Edits to an antibody Fv against a Bacteroidota OmpA-like domain

The starting design was an antibody Fv that laid its CDR-H3 loop along a strand of the target, an OmpA-like domain-containing protein from Bacteroidota. CDR-H2 covered a hydrophobic patch, and the VL loops met nearby helices.

Target: MADINVMVEGHTDDVPYKGKAELLDNWDLSTKRATTILRILVTGTKISPARVTAAGRSQYVPLEKGKTPEARQKNRRTEIILTPKLDELFKILEAN

Starting design: VH: QVQLVQSGAEVKKPGSSVKVSCKASGGSLSKAILGWVRQAPGQGLEWVGSVLHVFDMRNYARKFQGRVTITADKSSNIAYMELTSLRFEDTAVYYCARLKSKRTRPDGFSDLLISDVWGQGTTVTVSS VL: QSALTQPPSASGSPGQSVTISCTGTYNDVGGYNKGSWYQQHAGKVPKLMIFWDSTRPSGVPDRFSGSKSGNTASLTVSGLQAEDEADYYCSSSEFLGLKVVFGGGTKLTVL

Folding the sequences together gives this model.
Amino acid sequence: MADINVMVEGHTDDVPYKGKAELLDNWDLSTKRATTILRILVTGTKISPARVTAAGRSQYVPLEKGKTPEARQKNRRTEIILTPKLDELFKILEAN
Amino acid sequence: QVQLVQSGAEVKKPGSSVKVSCKASGGSLSKAILGWVRQAPGQGLEWVGSVLHVFDMRNYARKFQGRVTITADKSSNIAYMELTSLRFEDTAVYYCARLKSKRTRPDGFSDLLISDVWGQGTTVTVSS
Amino acid sequence: QSALTQPPSASGSPGQSVTISCTGTYNDVGGYNKGSWYQQHAGKVPKLMIFWDSTRPSGVPDRFSGSKSGNTASLTVSGLQAEDEADYYCSSSEFLGLKVVFGGGTKLTVL
Repeated sequence: MADINVMVEGHTDDVPYKGKAELLDNWDLSTKRATTILRILVTGTKISPARVTAAGRSQYVPLEKGKTPEARQKNRRTEIILTPKLDELFKILEAN
Repeated sequence: QVQLVQSGAEVKKPGSSVKVSCKASGGSLSKAILGWVRQAPGQGLEWVGSVLHVFDMRNYARKFQGRVTITADKSSNIAYMELTSLRFEDTAVYYCARLKSKRTRPDGFSDLLISDVWGQGTTVTVSS
Repeated sequence: QSALTQPPSASGSPGQSVTISCTGTYNDVGGYNKGSWYQQHAGKVPKLMIFWDSTRPSGVPDRFSGSKSGNTASLTVSGLQAEDEADYYCSSSEFLGLKVVFGGGTKLTVL
């Protein structure tokens, strides 16, 4: 079996998002972007929904510091992170 | 120095199928997005479909749904596009292109995409 | 049926600036969609000129610039030269590159 977890992590730039009704700030925006991608992965792959996590990081983990349009463009992004399950790692370590 | 080398030109009859290959050298396709784009004579660029290899995810332009299959050989670094029920309007140059994700982590990738390599194109001619 | 609309042609004299528009670039919540521009000379493969709305790949002259505002992306070619005569295509992608759209293309003529 594939023994990986998938985390989808949303990121914004430093410009405060002032959304309507449902999305109040960059926390909401980044989390909503992450769930959008998560739904695509779950419906389009054989990855178990139990192994996928969506998270928002707001503006606080920039890829590129600064407030230039170029930096902001790169900071508005979604990242996909593949990690092995810890219990599979511990099984490997115990088998020594 | 990734290069994409496509299979040679093909002449096909209406109603038949064609399978174009795209082999990567100098780099892996495993974490890349591979797109297929065609261009009919005197016409613009038209997206056919893409595959994201790491998840074996595919998406096709609505126009080609049901007639196109994009696959990748996990071990040989070769991708394929197969188009069935060929028509005269399928006459075109078919390109593969690798879309590289900007690396942000060793164990991850992002939706910050760069198109960094195109194949040389494969001419498919549909004639009776 | 392209979701991105370009003028079919554009022209300018050597040394002038020409701007090619591309309307219908996806404007999602938070501005995450990123546009690209390709140059294609007759009989050649397309060449990437702009990605991430405004970034030039290495080797592309700085007289090529890109921008995006709302649903409109723009490619500006300043200091127009004869070799700039080519077809230009805008492009947008989403869903990790699993969905790509091209504009219909603009033939740029240098007078």

Nothing was measured in the lab: every structure and effect was computed. Numbering is sequential along each chain. Binder residues are marked VH or VL, and unmarked residues belong to the target.

VH D107, VH F109 and VH D111 paired their backbones with L82, I80 and T78. VH R105 formed salt bridges with E9 and E79, VH F55 sat in the hydrophobic patch, and VL Y32 lay against R33, R76 and R77.

The first variant combined VL V29I and VL K34E. The valine had touched Y17, while the lysine had met Q73 and hydrogen-bonded to the R76 backbone. Carrying these edits, the binder was predicted to bind far worse than the start. The pose shifted, the isoleucine found no steady partner and the glutamate only grazed R33. VL G31 also lost its bond to R76, so a loosened hold there may explain the drop.

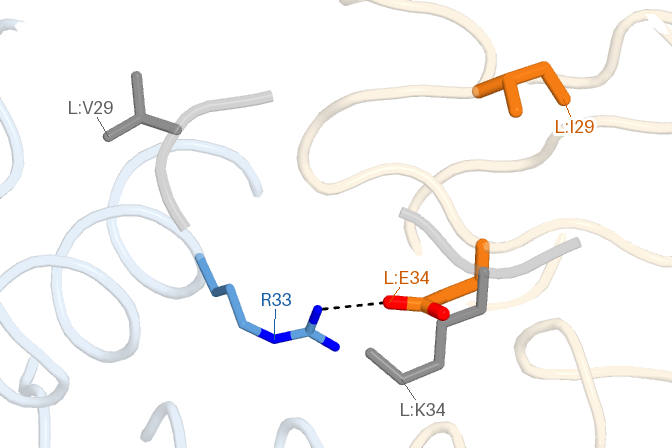
VL K34E and VL V29I near R33, with old side chains gray, new ones orange and target residues blue. Throughout, dashed lines are the polar contacts of just the one model drawn; some don't hold up in repeat predictions, and the text doesn't count them.

VH F55L, VH M57H and VH F109I changed the ring in the hydrophobic patch, a methionine against I40, G44 and T45, and a ring on I80. They made predicted binding much weaker. The leucine reached only M1, the histidine met L41 and T45, and the isoleucine kept just the backbone bond to I80. Reduced hydrophobic coverage was the likely cost.

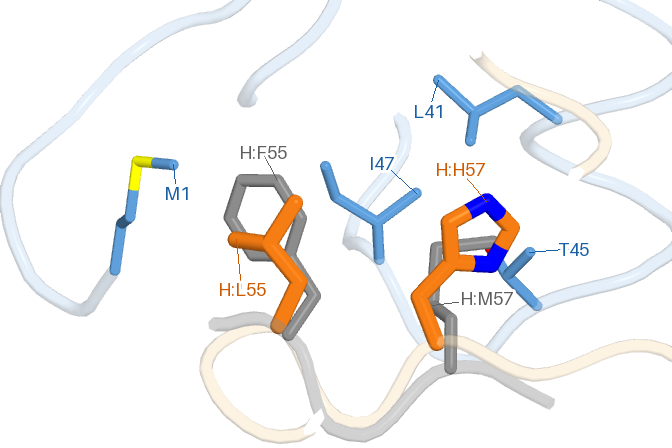
VH F55L and VH M57H with M1, L41, T45 and I47.

VH T104Y, VH L112D and VL Y32K replaced a threonine bonded to E79, a leucine against K74 and R77, and the tyrosine among the target's arginines. The model's output was greatly impaired binding. No reliable pose emerged, though a lysine beside those arginines could plausibly have been repelled.

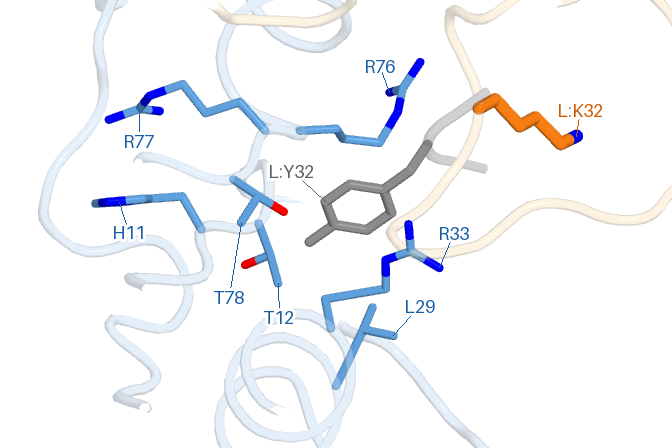
VL Y32K overlaid on the earlier pose, near R33, R76 and R77.

VH G108Y and VH S110Q enlarged a glycine that skimmed I80 and I81 and a serine resting on E79. This variant was predicted to be strongly affinity-lowering. The tyrosine met E79 and I81 and the glutamine bonded to E79, but VH K102 and VH T104 left L63. The added bulk may have displaced the loop.

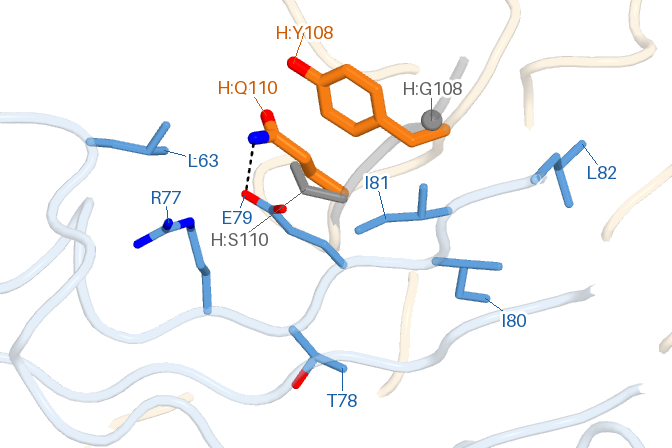
VH S110Q and VH G108Y beside L63 and the strand from R77 to L82.

VH F55Y added a hydroxyl to the ring against L41 and I47, and VH R105W removed the partner of E9 and E79. With these edits, modelled binding fell far below that of the best design so far. The pose was uncertain, but burying a polar group and giving up salt bridges were both plausible penalties.

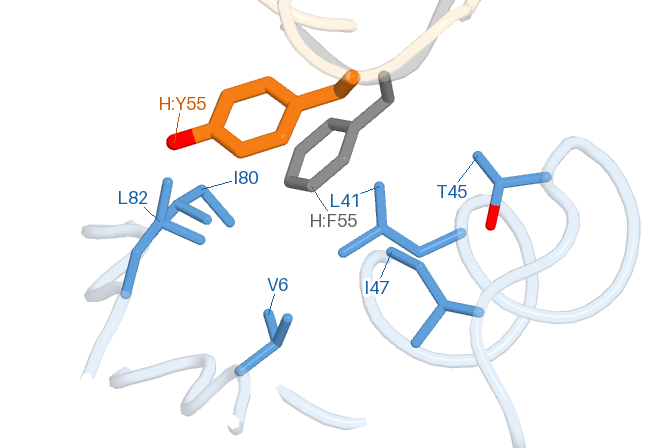
VH F55Y overlaid on the earlier pose, among V6, L41, I47 and L82.

VH F55Y was also combined with VL D28N and VL F95W, where the aspartate had paired with R33 and the VL phenylalanine had touched I40. The combination made computed binding much weaker. The model could not place the binder confidently, so contacts offered no explanation, although the recurring hydroxyl was a suspect.

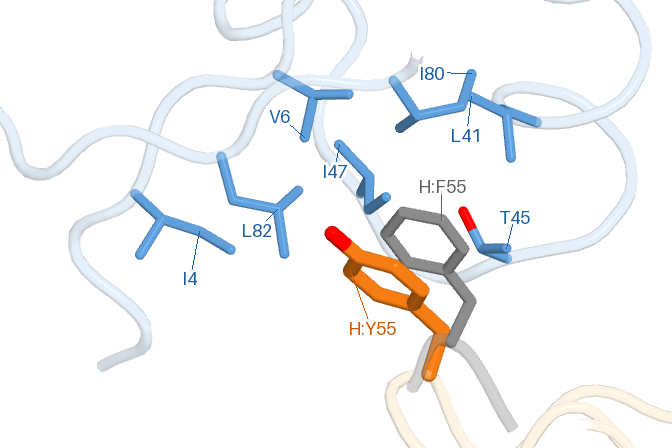
VH F55Y overlaid on the earlier pose, near I4, V6, L41 and I80.

VH F55W enlarged the ring in the hydrophobic patch, and VL G30I replaced a glycine that brushed L29 and R76. The model reported severely impaired binding. It gave no dependable pose, and either larger side chain may have lacked room.

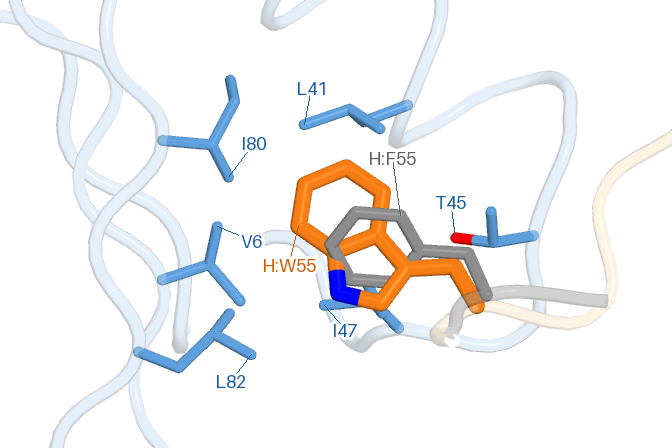
VH F55W overlaid on the earlier pose, among L41, I47, I80 and L82.

VH M57S, VH D107M and VL L96Y changed the methionine on I40, G44 and T45, the aspartate backbone-paired with L82, and a leucine on I80. The variant was predicted to be affinity-enhancing, and all three edits were carried forward. The serine made only glancing contact, but the new methionine kept the backbone bond while packing against L82. The tyrosine touched I37, T78 and I80 and bonded to the T78 backbone. Fuller coverage of the strand probably helped, though no edit was tested alone.

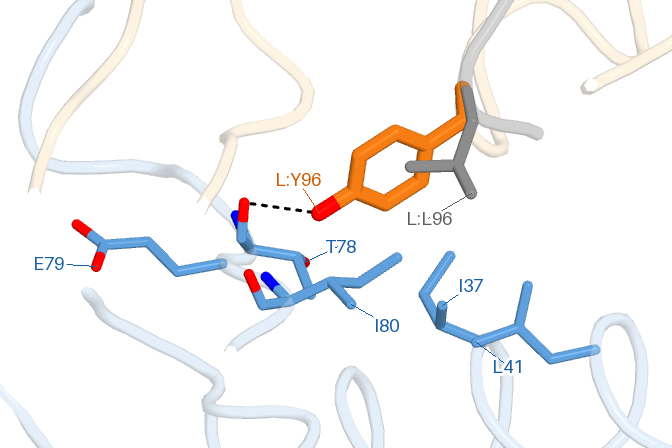
VL L96Y with I37, L41, T78 and I80.

VH M107I, VH S110R and VL Y32S replaced the methionine on L82, a serine now scarcely reaching T78 and E79, and the tyrosine against the arginines. Carrying them, the binder was expected to bind far worse than the best design so far. The isoleucine held L82, but VL S32 had no steady contact. VH R110 paired with E79 close to the positive R77, and VH R105 lost E9. Lost ring packing and crowded charges may both have contributed.

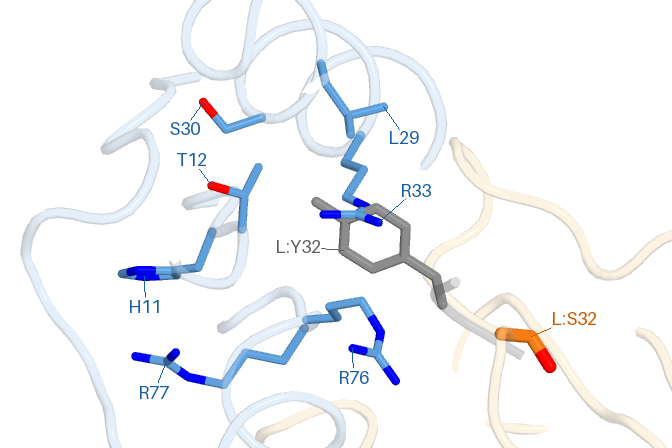
VL Y32S with H11, L29, R33, R76 and R77.

VH D56Q, VL V29I and VL Y32P altered an aspartate grazing T45, the valine on Y17 and the same tyrosine. They made predicted binding far weaker. None of the new residues touched the target steadily, and VL G31 and VL K34 lost their bonds to R76. Proline may have distorted CDR-L1 as well as removing the aromatic ring.

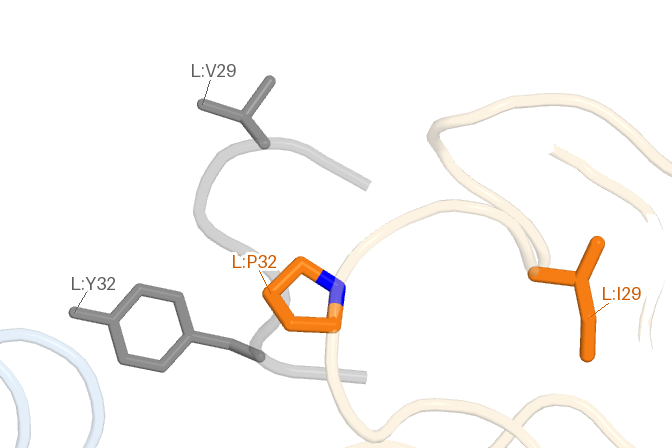
VL Y32P and VL V29I, with no target residue near enough to draw.

VH S57L and VL G30Q replaced a serine lightly touching I40, L41 and T45 and the glycine near L29 and R76. The model's output was improved binding, and both edits were kept. The leucine packed against G44 and T45, the glutamine brushed T36, and VL W52 gained a backbone bond to Q73, while VL Y32 lost its hydrogen bond to H11. Restored packing at the helix end was a plausible reason, but the two effects could not be separated.

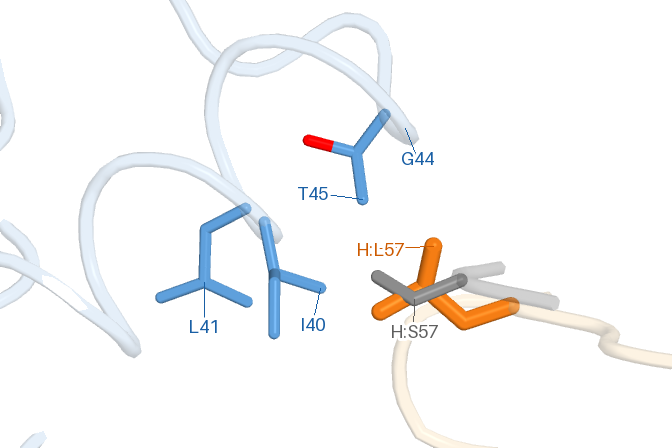
VH S57L beside I40, L41, G44 and T45.

VH R105E reversed the charge facing E9 and E79, VL Y32F removed the hydroxyl from the ring among the arginines, and VL W52E replaced a ring on K74. This variant was modelled as sharply affinity-lowering. VH E105 had no stable partner, VL F32 kept R33 but moved toward T36, I37 and T78, and VL E52 rested on Q73. Facing acids with another acid probably contributed.

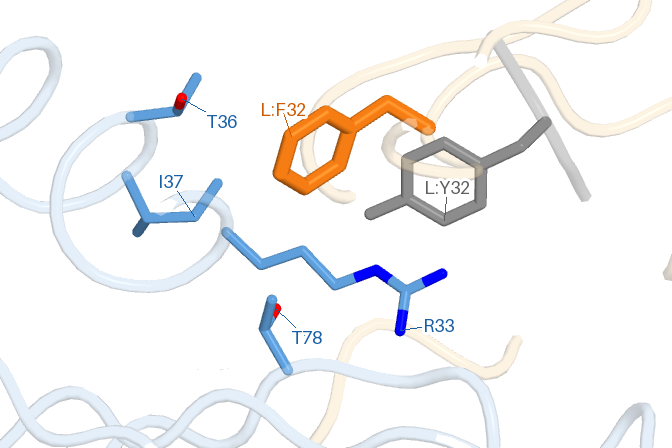
VL Y32F with R33, T36, I37 and T78.

VH G108N and VH F109L changed the glycine near I80 and I81 and the phenylalanine paired with I80. With this pair, computed binding was greatly impaired relative to the best design so far. The asparagine grazed R77 and T78. The leucine touched I37 and I80, but its backbone now bonded to T78, and VH R105 lost its salt bridges. The loop appeared to have slipped along the strand.

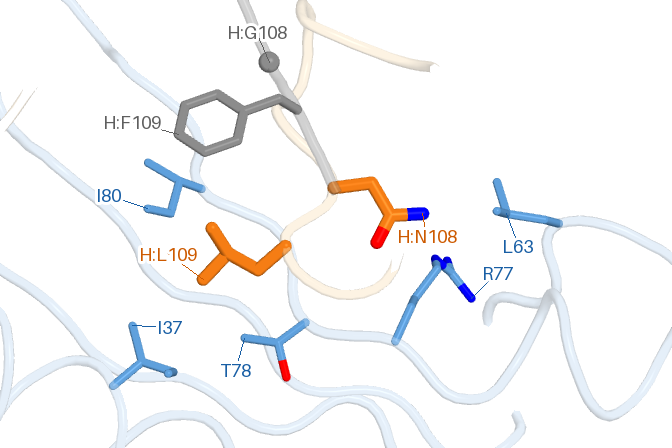
VH F109L and VH G108N with I37, R77, T78 and I80.

VH F55P, VL Y32F and VL S54D changed the ring in the hydrophobic patch, the tyrosine on the arginines and a serine skimming E70 and Q73. They made modelled binding much weaker. The aspartate bonded to Q73 and VL F32 met H11, R33, R77 and T78, but the proline retained only L82. Uncovering the patch likely outweighed any gain.

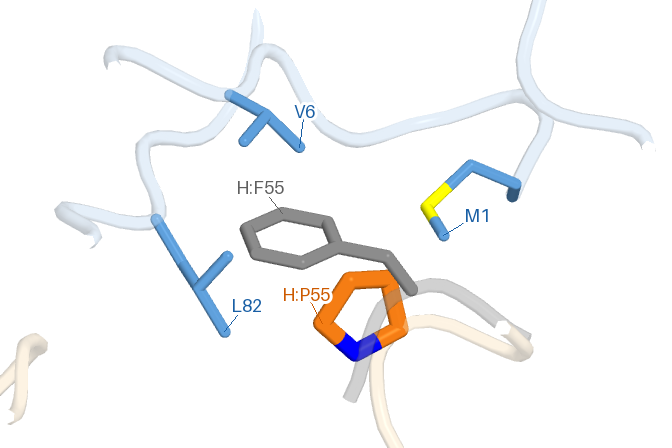
VH F55P with M1, V6 and L82.

VH F109Y and VH L112T put hydroxyls where nonpolar side chains had touched I80 and the K74 and R77 pair, respectively. The model returned heavily impaired binding. Without a trustworthy pose the cause remained open, though both sites may prefer nonpolar packing.

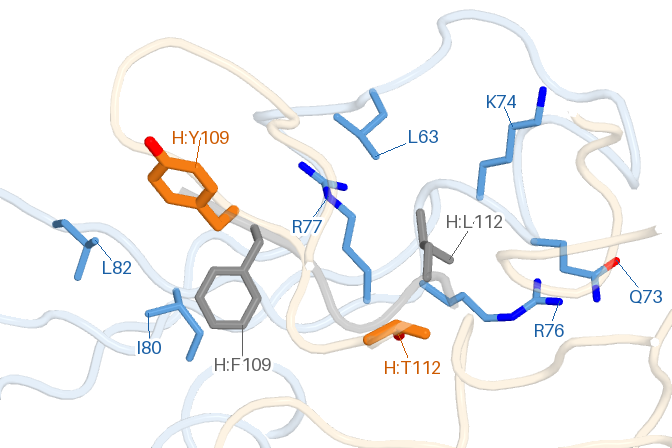
VH F109Y and VH L112T with K74, R77, I80 and L82.

VH M107I and VL Y32L replaced the methionine on L82 and the tyrosine on R33, R76 and R77. The variant was predicted to be affinity-lowering, though less severely than the other losses. The isoleucine preserved the L82 contacts, the leucine held R33 and R77 but not R76, and VL W52 lost its bond to Q73. Leucine may have been a partial substitute for the ring.

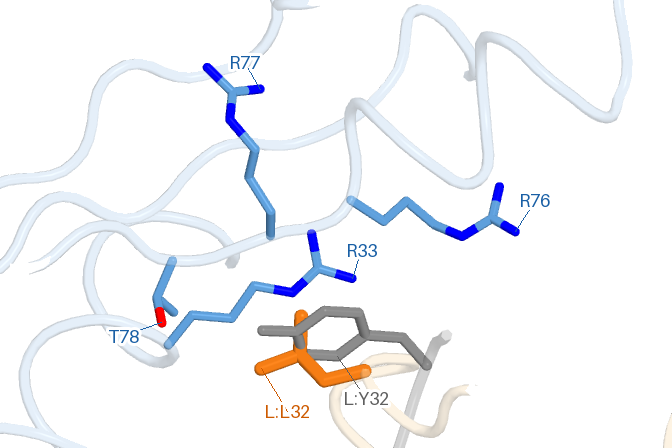
VL Y32L with R33, R76, R77 and T78.

The best design overall carried VH M57L (by way of serine), VH D107M, VL G30Q and VL L96Y. It had a confidently modelled interface and was predicted to bind far better than the start.

Final design: VH: QVQLVQSGAEVKKPGSSVKVSCKASGGSLSKAILGWVRQAPGQGLEWVGSVLHVFDLRNYARKFQGRVTITADKSSNIAYMELTSLRFEDTAVYYCARLKSKRTRPMGFSDLLISDVWGQGTTVTVSS VL: QSALTQPPSASGSPGQSVTISCTGTYNDVQGYNKGSWYQQHAGKVPKLMIFWDSTRPSGVPDRFSGSKSGNTASLTVSGLQAEDEADYYCSSSEFYGLKVVFGGGTKLTVL

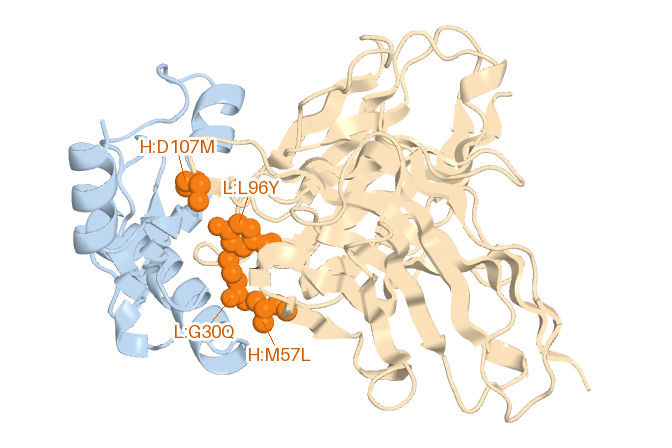
The final complex, with the target pale blue, the binder pale orange and side chains changed from the start as orange spheres.

The predictions favored a binder whose CDR-H3 backbone stayed paired with T78, I80 and L82, with a positive VH R105 facing E9 and E79. Around that pairing they favored nonpolar side chains: VH F55 in the hydrophobic patch, VH L57 at G44 and T45, VH M107 on L82, VH F109 on I80, and VH L112 against K74 and R77. Tyrosine was preferred both at VL 32, against the arginines, and at VL 96, where it combined packing with hydrogen bonding to T78.

The predictions disfavored resizing VH F55 or making it polar, enlarging VH G108 or VH S110, removing the positive charge of VH R105 or VL K34, and replacing VL Y32. Because every variant combined edits, these preferences for individual positions remain inferences.